Substitutions in a nanobody designed against a cupredoxin domain-containing protein

The target was a cupredoxin domain-containing protein from Caldilineaceae, possibly a single domain of it: MMRALWCVAALALLLTGCSDSPGALTVAMKDMHFRQGEVHVRAGQQVTLRVVNEDGYAHAFDIDAFAIHRPLVAHETAEIIFTPEAAGQYTFYCGSPGHVAAGMTGLLIVEE

The starting nanobody, numbered sequentially along the chain, was: EVQLVESGGGLVQAGGSLRLSCVASGIIISNHPLAWYRQPPGNERDWVATIPKSRTYYADSVKGRFTVSRDNAKNTLYLQMNSLEPEDTATYYCWDENTEIWGQGTLVTVSS

Folding the sequences together gives this model.
């Protein structure tokens, strides 16, 4: 009389994080530019950006369309969480004086 | 007292050259992000050039004509201005991004 061998295995498999956390997308700032010139996300899906200032002076991460204006001190890492609702192309930039003119811009591409 | 002092401005004919200096006192500006700005008469202050560490960045209107440099031993920022045009007429300011201190300005007048 031997039963009850079958109860556990199904549960441990489901929670290993295969339900993809909205994996952080990295945007790094170095030498007056963004290492990632384009960042691709989906409309209606929550985005987590991991923004990294690799320089020894201040930068910022700005996207006007989403009211994102995040100053970063030297060597700071920040997380920015937002949900873009409309598909399109949106400029991100560094709002520190002169940095846009020096070429600190990139594109957030929101796909349907 | 902490100061940035510009010098070397003056009157010059179109096609001429000037060298501006910005001497810091009361602070050490070694490896500070430094910039030159200019304010044409009756207009807003515009970015000219930036030297965040050793690399240099320029506004399109001055690229190839102006050179920014620093001498850390002299605590000094320079702007070499060649092939001057009447549109370069402005008060020129140095700026230390780390301290947010502006110099008092030096006037450059380019005559045709």
């Amino acid at each position: 009389m031997m039963r009850a061998l079958w109860c556990v295995a199904a549960l441990a498999l489901l929670l290993t994080g295969c339900s993809d956390s909205p994996g952080a997308l990295t945007v790094a700032m170095k030498d007056m530019h963004f290492r990632q010139g384009e960042v691709h996300v989906r409309a209606g899906q929550q985005v987590t950006l991991r923004v990294v200032n690799e320089d020894g002076y201040a930068h910022a991460f700005d996207i006007d369309a989403f009211a994102i204006h995040r100053p970063l001190v030297a060597h700071e890492t920040a997380e920015i969480i937002f949900t873009p609702e409309a598909a399109g192309q949106y400029t991100f930039y560094c709002g520190s004086p002169g940095h846009v003119a020096a070429g600190m811009t990139g594109l957030l591409i929101v796909e349907e | 007292e902490v100061q940035l002092v510009e010098s070397g401005g003056g009157l010059v004919q179109a096609g001429g050259s000037l060298r501006l200096s910005c001497v810091a006192s009361g602070i050490i500006i070694s490896n500070h992000p430094l910039a030159w700005y200019r304010q044409p008469p009756g207009n807003e202050r515009d970015w000219v050039a930036t030297i965040p560490k050793s690399r240099t960045y320029y506004a399109d209107s001055v690229k190839g004509r102006f050179t920014v440099s620093r001498d850390n031993a002299k605590n000094t920022l320079y702007l070499q201005m060649n092939s001057l045009e009447p549109e370069d007429t402005a008060t020129y300011y140095c700026w230390d991004e780390n301290t947010e201190i502006w110099g008092q300005g030096t006037l450059v007048t380019v005559s045709s």

All structures and binding outcomes described here were predicted by computation, and experiments might show something different.

The first trial put tyrosine in place of Pro52, in the binder's CDR2 loop. The starting design had no reliably modelled position on the target, so no contacts could be assigned to the proline. Predicted binding improved greatly. Tyr52 formed a hydrogen bond to the target's Asp31 and packed against its Asp31, Met32 and Tyr57. A large ring tipped with a hydroxyl probably suited this patch, where an acid lay beside nonpolar surface. The variant became the working design.

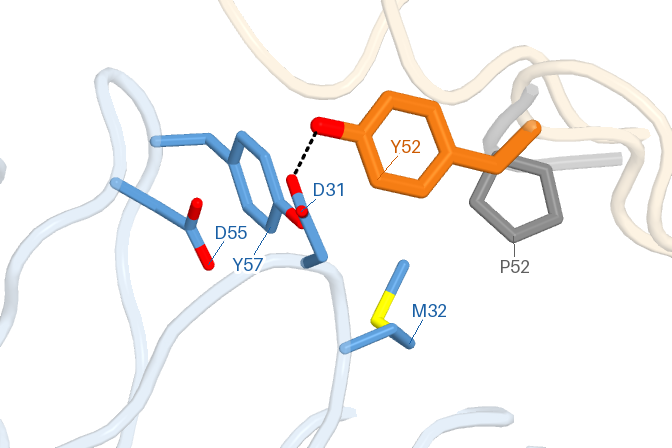
Tyrosine (orange) in place of Pro52 (gray), with the old binder laid onto the new pose and target residues Asp31, Met32, Asp55 and Tyr57 in blue. Dashes in these pictures mark polar contacts in a single prediction; the text counts only contacts that most of the models share.

The second trial put methionine in place of Arg55, a CDR2 residue that donated a hydrogen bond to the backbone of the target's Asp31. With methionine there, the binder was predicted to underperform the working design. Met55 made no consistent contact with the target, presumably because its side chain had no donor to offer the backbone. Arginine was retained.

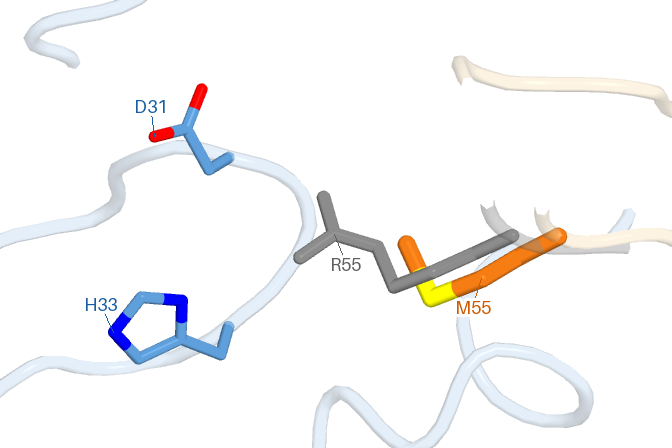
Methionine in place of Arg55, with target residues Asp31 and His33.

The third trial put leucine in place of Tyr52, which touched the target's Asp31, Met32 and Tyr57. Relative to the working design, the substitution made the predicted interaction much weaker. The binder could no longer be placed on the target with confidence. Leucine has neither a flat ring nor a hydroxyl, and hydrophobic character alone was apparently insufficient here.

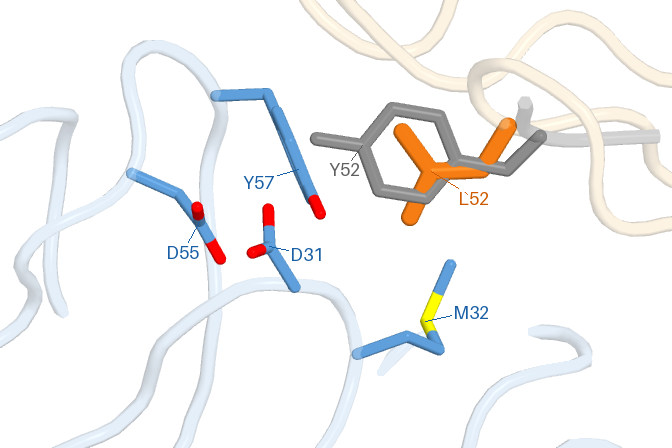
Leucine in place of Tyr52, with target residues Asp31, Met32, Asp55 and Tyr57.

The fourth trial put isoleucine in place of the binder's own Tyr57, a CDR2 residue resting on Ala101 and Ala102 in a target helix. This variant was expected to bind less well and was set aside. Ile57 still met both alanines, and the binder's Arg55 gained a hydrogen bond to the backbone of Ala102, but framework Tyr37 lost its packing against the target's Pro97. A branched side chain may have covered the helix less effectively than a ring.

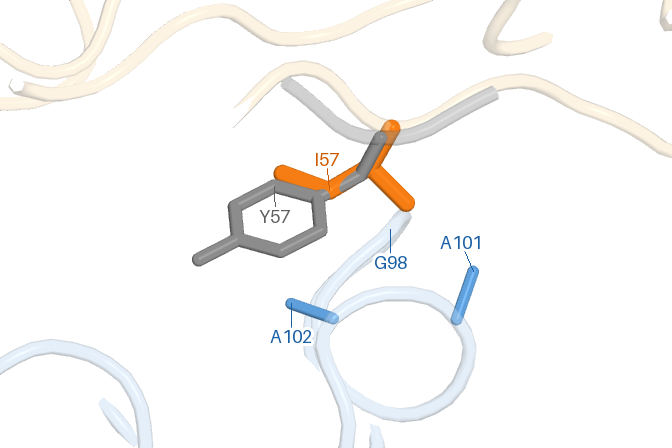
Isoleucine in place of the binder's Tyr57, with target residues Gly98, Ala101 and Ala102.

The fifth trial put phenylalanine in place of the same Tyr57, against the target's Ala101 and Ala102. Computed binding improved greatly over the working design. Phe57 kept both contacts, while Asn98 in the binder's CDR3 gained packing against the target's Tyr57. The alanines' methyl groups may have favored a ring without a polar hydroxyl, although the contacts did not fully explain so large a gain. The working design now carried both Tyr52 and Phe57.

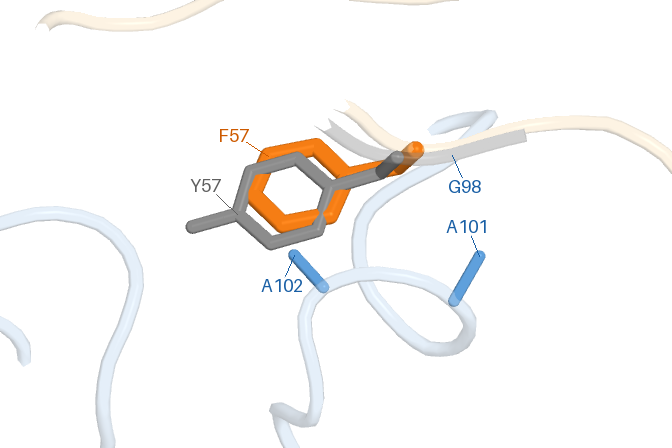
Phenylalanine in place of the binder's Tyr57, with target residues Gly98, Ala101 and Ala102.

The sixth trial put asparagine in place of Tyr52, which was hydrogen-bonded to the target's Asp31 and lay against its Met32 and Tyr57. With asparagine there, the binder was predicted to fall far short of the working design. Asn52 touched Met32 and formed a hydrogen bond to Tyr57, but no longer engaged Asp31. The binder's Trp47, Phe57 and Glu97 also lost their packing against the target's Pro97, Ala101 and Tyr57, respectively, suggesting that the smaller residue unsettled the wider interface.

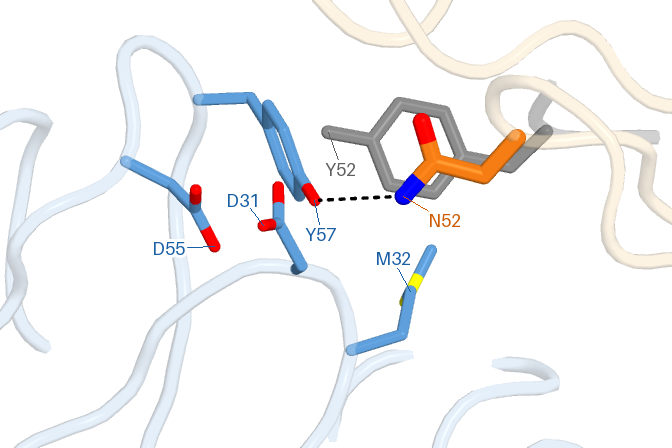
Asparagine in place of Tyr52, with target residues Asp31, Met32, Asp55 and Tyr57.

The seventh trial put threonine in place of Pro33, a CDR1 residue seated against the target's Met32 and Tyr57. Relative to the working design, this made the modelled interaction much weaker. Thr33 only grazed those two residues. Proline's compact ring probably fitted the nonpolar patch more closely, and its rigidity may have helped to shape the loop.

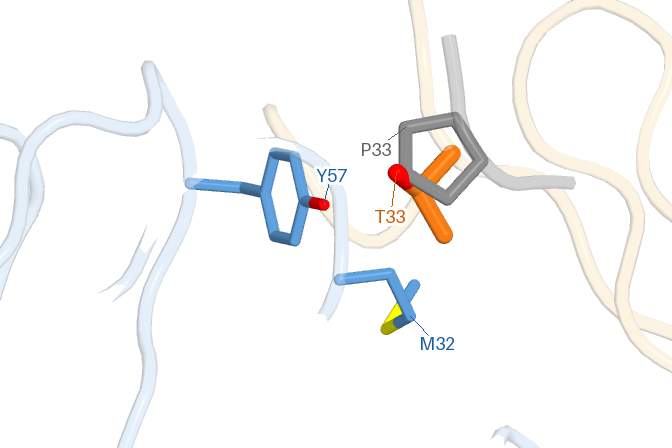
Threonine in place of Pro33, with target residues Met32 and Tyr57.

The eighth trial put tyrosine in place of Asn98, which formed a hydrogen bond from CDR3 to the backbone of the target's Gly56 and leaned on its Tyr57. This variant was predicted to bind about as well as the working design. Tyr98 packed against both residues without the backbone bond, and the binder's Tyr52 gained a hydrogen bond to the target's Tyr57. The gains may have offset the loss, and Asn98 was kept.

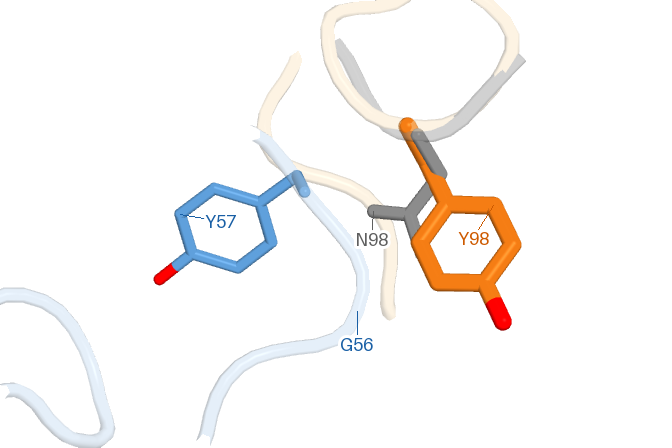
Tyrosine in place of Asn98, with target residues Gly56 and Tyr57.

The ninth trial put leucine in place of Glu97, a CDR3 residue that lay along the target's Tyr57 and was hydrogen-bonded to its His99. Predicted binding weakened greatly compared with the working design. No dependable arrangement of the complex emerged. Leucine's side chain cannot form a hydrogen bond, so the loss of the link to the histidine was a likely cause.

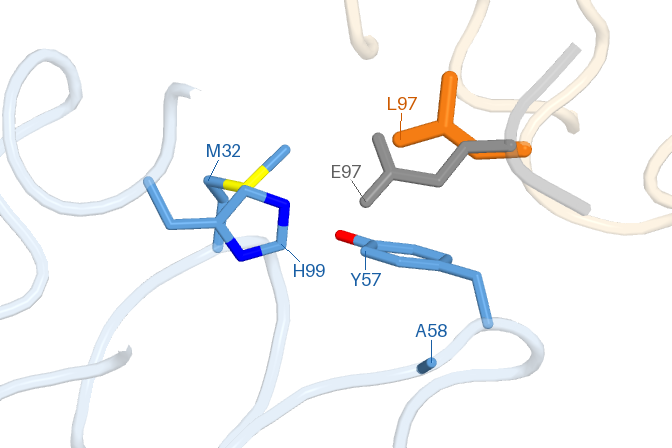
Leucine in place of Glu97, with target residues Met32, Tyr57, Ala58 and His99.

The tenth trial put leucine in place of Phe57, which covered the target's Ala101 and Ala102. With leucine there, the binder was computed to underperform the working design by a wide margin. Its position on the target became uncertain. Since both residues are hydrophobic, the difference probably lay in the breadth and flatness of the aromatic ring.

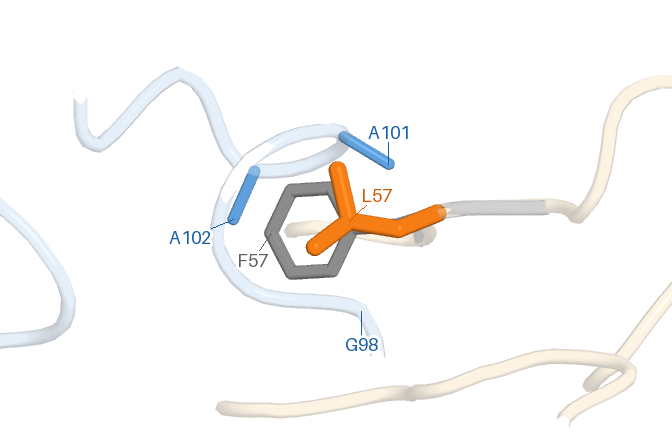
Leucine in place of Phe57, laid onto the earlier design's pose, with target residues Gly98, Ala101 and Ala102.

The eleventh trial put arginine in place of Tyr52, the hydrogen-bond partner of the target's Asp31 and a packing partner of its Met32 and Tyr57. Relative to the working design, the predicted interaction became much weaker. The model gave no trustworthy binding geometry. Arginine could in principle pair with an aspartate, but its flexible, charged side chain was probably a poor replacement for a ring against the two less polar neighbors.

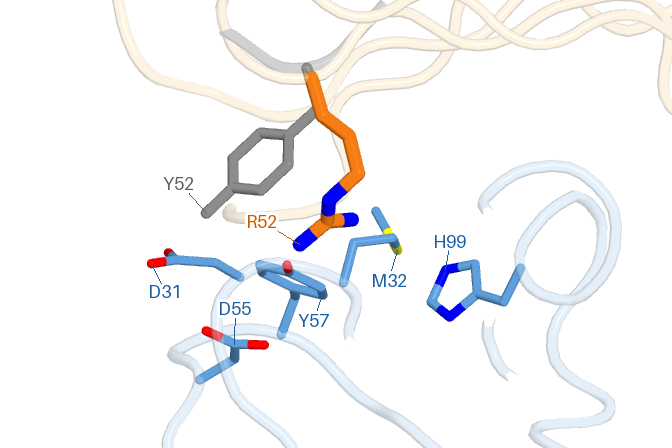
Arginine in place of Tyr52, laid onto the earlier design's pose, with target residues Asp31, Met32, Asp55, Tyr57 and His99.

The twelfth trial put leucine in place of Arg55, which in the current working design was hydrogen-bonded to the target's backbone at both Asp31 and Ala102. This variant was expected to bind much less well. Leu55 found no stable contact, and the binder's Glu97 lost its packing against the target's Tyr57. A short nonpolar side chain presumably could not bridge the target's loop and helix as arginine had.

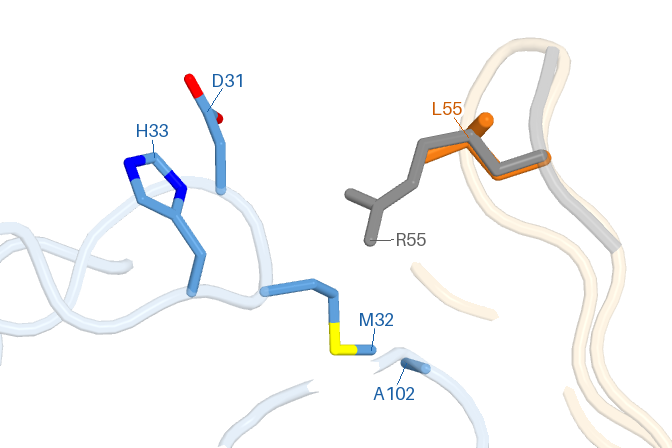
Leucine in place of Arg55, with target residues Asp31, Met32, His33 and Ala102.

The thirteenth trial put histidine in place of Tyr52, whose side chain spanned the target's Asp31, Met32 and Tyr57. Computed binding weakened relative to the working design. His52 retained only the contact with Met32. The penalty was milder than with leucine, asparagine or arginine, perhaps because a small aromatic ring preserved part of the fit even without reaching Asp31.

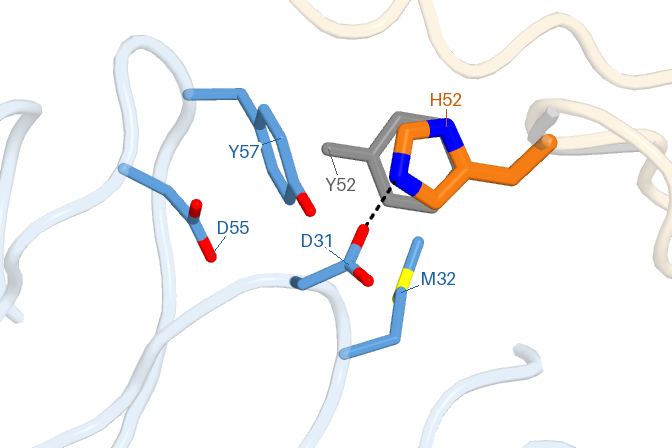
Histidine in place of Tyr52, with target residues Asp31, Met32, Asp55 and Tyr57.

The fourteenth trial put valine in place of Tyr52, which touched the same three target residues. With valine there, the binder was predicted to perform far below the working design. Val52 met the target's Met32 and Tyr57 but not its Asp31. Packing was also lost between the binder's Pro33 and Met32, and between its Glu97 and Tyr57. The tyrosine thus appeared both to hold Asp31 and to help seat neighboring binder residues.

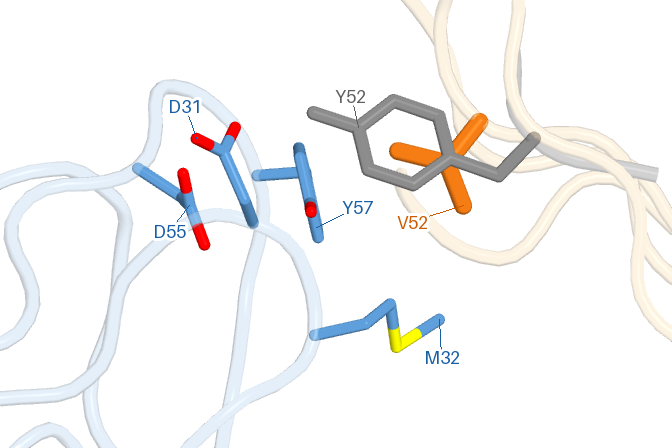
Valine in place of Tyr52, with target residues Asp31, Met32, Asp55 and Tyr57.

The fifteenth trial put lysine in place of Arg55, the donor to the target's backbone at Asp31 and Ala102. Relative to the working design, this made the modelled interaction much weaker. Lys55 formed neither bond and merely brushed the target's His33. Positive charge alone seemed insufficient, probably because lysine's single amine could not reproduce the spread of donors on arginine's guanidinium group.

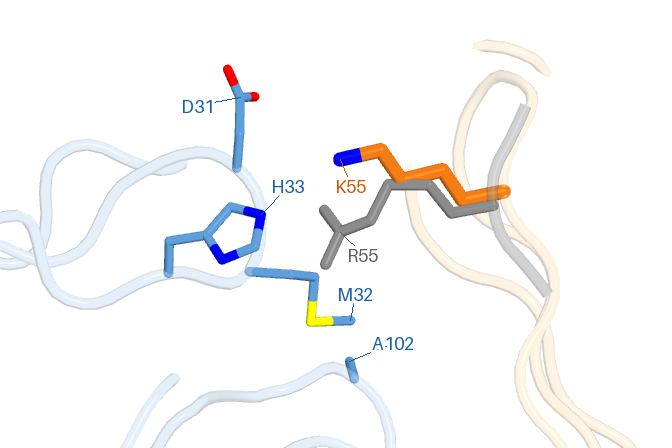
Lysine in place of Arg55, with target residues Asp31, Met32, His33 and Ala102.

The sixteenth trial put alanine in place of Tyr58, a CDR2 residue in marginal contact with the target's Ala101. This variant was predicted to bind about as well as the working design. Ala58 had similarly faint contact with Ala101, which suggested that the ring had contributed little to the interface. The substitution was not carried forward.

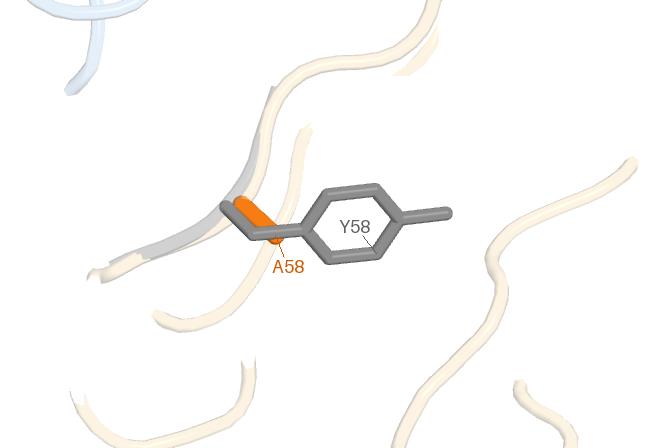
Alanine in place of Tyr58, with no target residue close enough to be drawn.

The seventeenth trial put glutamine in place of Arg55, which linked the target's Asp31 and Ala102 through their backbone. Predicted binding weakened greatly against the working design. Gln55 made no lasting contact with the target. Glutamine can donate hydrogen bonds, but its shorter, neutral side chain probably could not span these two sites.

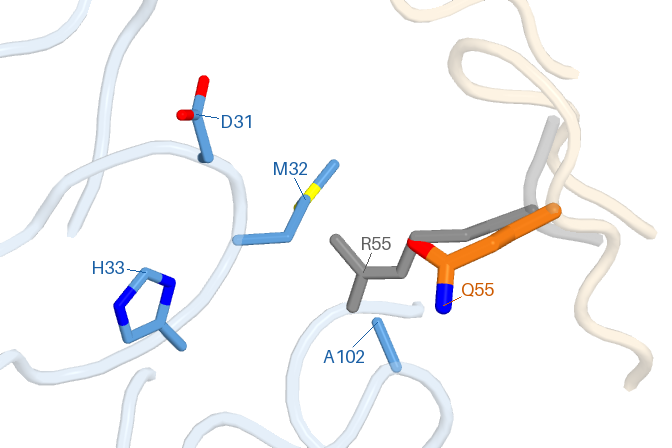
Glutamine in place of Arg55, with target residues Asp31, Met32, His33 and Ala102.

The eighteenth trial put valine in place of Phe57, which lay over the target's Ala101 and Ala102. With valine there, the binder was expected to underperform the working design severely. Val57 still touched both alanines, so the contacts alone did not explain the result. A small branched side chain probably buried less of the helix surface than the ring did.

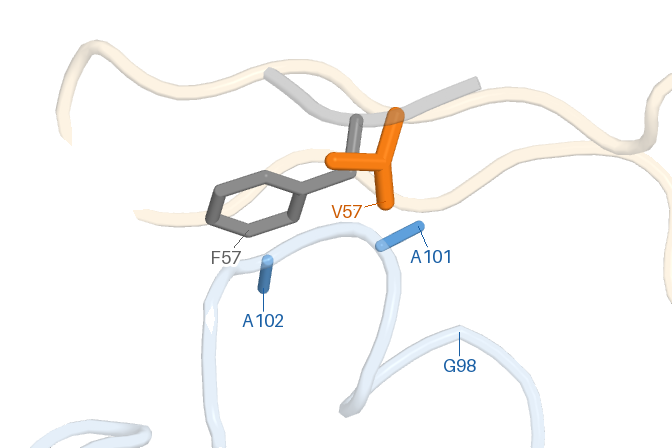
Valine in place of Phe57, with target residues Gly98, Ala101 and Ala102.

The nineteenth trial put lysine in place of Glu97, which packed against the target's Tyr57 and formed a hydrogen bond to its His99. Relative to the working design, the charge reversal made the predicted interaction much weaker. The complex could not be modelled with confidence. Together with the leucine result, this suggested that His99 favored a hydrogen-bond acceptor, which neither replacement side chain supplied.

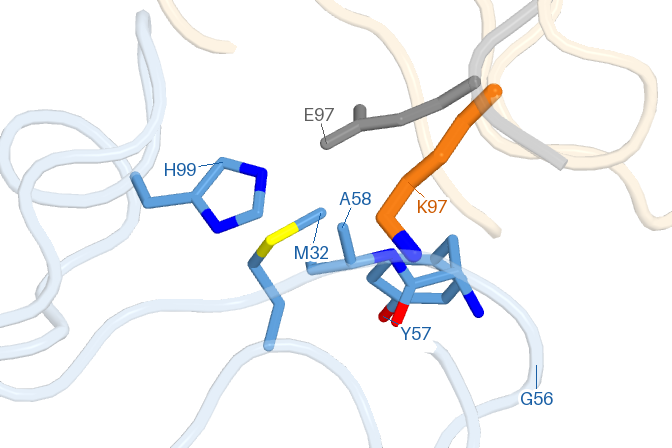
Lysine in place of Glu97, laid onto the earlier design's pose, with target residues Met32, Gly56, Tyr57, Ala58 and His99.

The best design overall was that of the fifth trial, with tyrosine in place of Pro52 and phenylalanine in place of Tyr57. It was predicted to bind far better than the starting nanobody, and its interface was modelled with confidence.

Its sequence was: EVQLVESGGGLVQAGGSLRLSCVASGIIISNHPLAWYRQPPGNERDWVATIYKSRTFYADSVKGRFTVSRDNAKNTLYLQMNSLEPEDTATYYCWDENTEIWGQGTLVTVSS

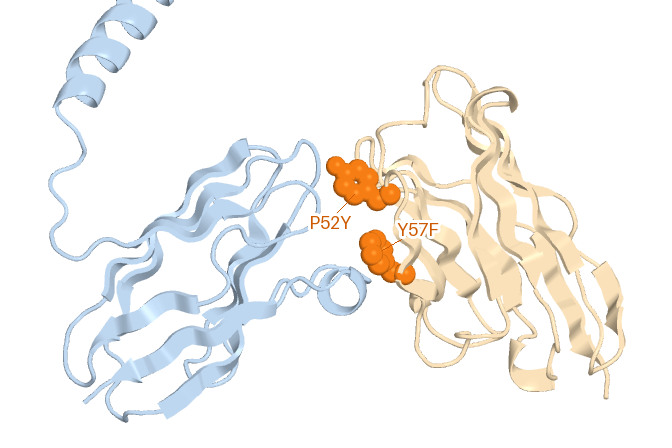
The whole final complex, with the target in pale blue, the binder in pale orange and the side chains that differ from the start as orange spheres.

Taken together, the predictions favored a binder that engaged both the target's loops around Asp31, Met32 and Tyr57 and its helical residues His99, Ala101 and Ala102. Much of this interface was carried by CDR2. Position 52 called for tyrosine, which combined ring packing with a hydrogen bond to the target's Asp31. Position 55 called for arginine, the only residue tried there that bonded to the target's backbone, and position 57 did best with the nonpolar ring of phenylalanine over the two alanines. In the other binder loops, the predictions favored proline at 33, against the target's Met32 and Tyr57, and glutamate at 97, as a partner for its His99.

The modelled interface also included a salt bridge from the binder's Lys53 to the target's Asp31, and framework packing by Tyr37 against the target's Pro97 and by Trp47 against its Pro97, Gly98 and Ala101. These binder residues were never substituted, so their importance remained untested. Positions 58 and 98 each tolerated the one replacement tried, without benefit.

The substitutions to avoid, according to the predictions, were aliphatic residues at 52 or 57, smaller polar or positively charged residues at 52, threonine at 33, and nonpolar or positive residues at 97. At 55, even lysine and glutamine were disfavored, as were the nonpolar replacements. Matching the general hydrophobicity or charge of a key residue was not enough, and the predictions instead favored side chains with the particular shape, reach and hydrogen-bonding groups that each patch of the target could use.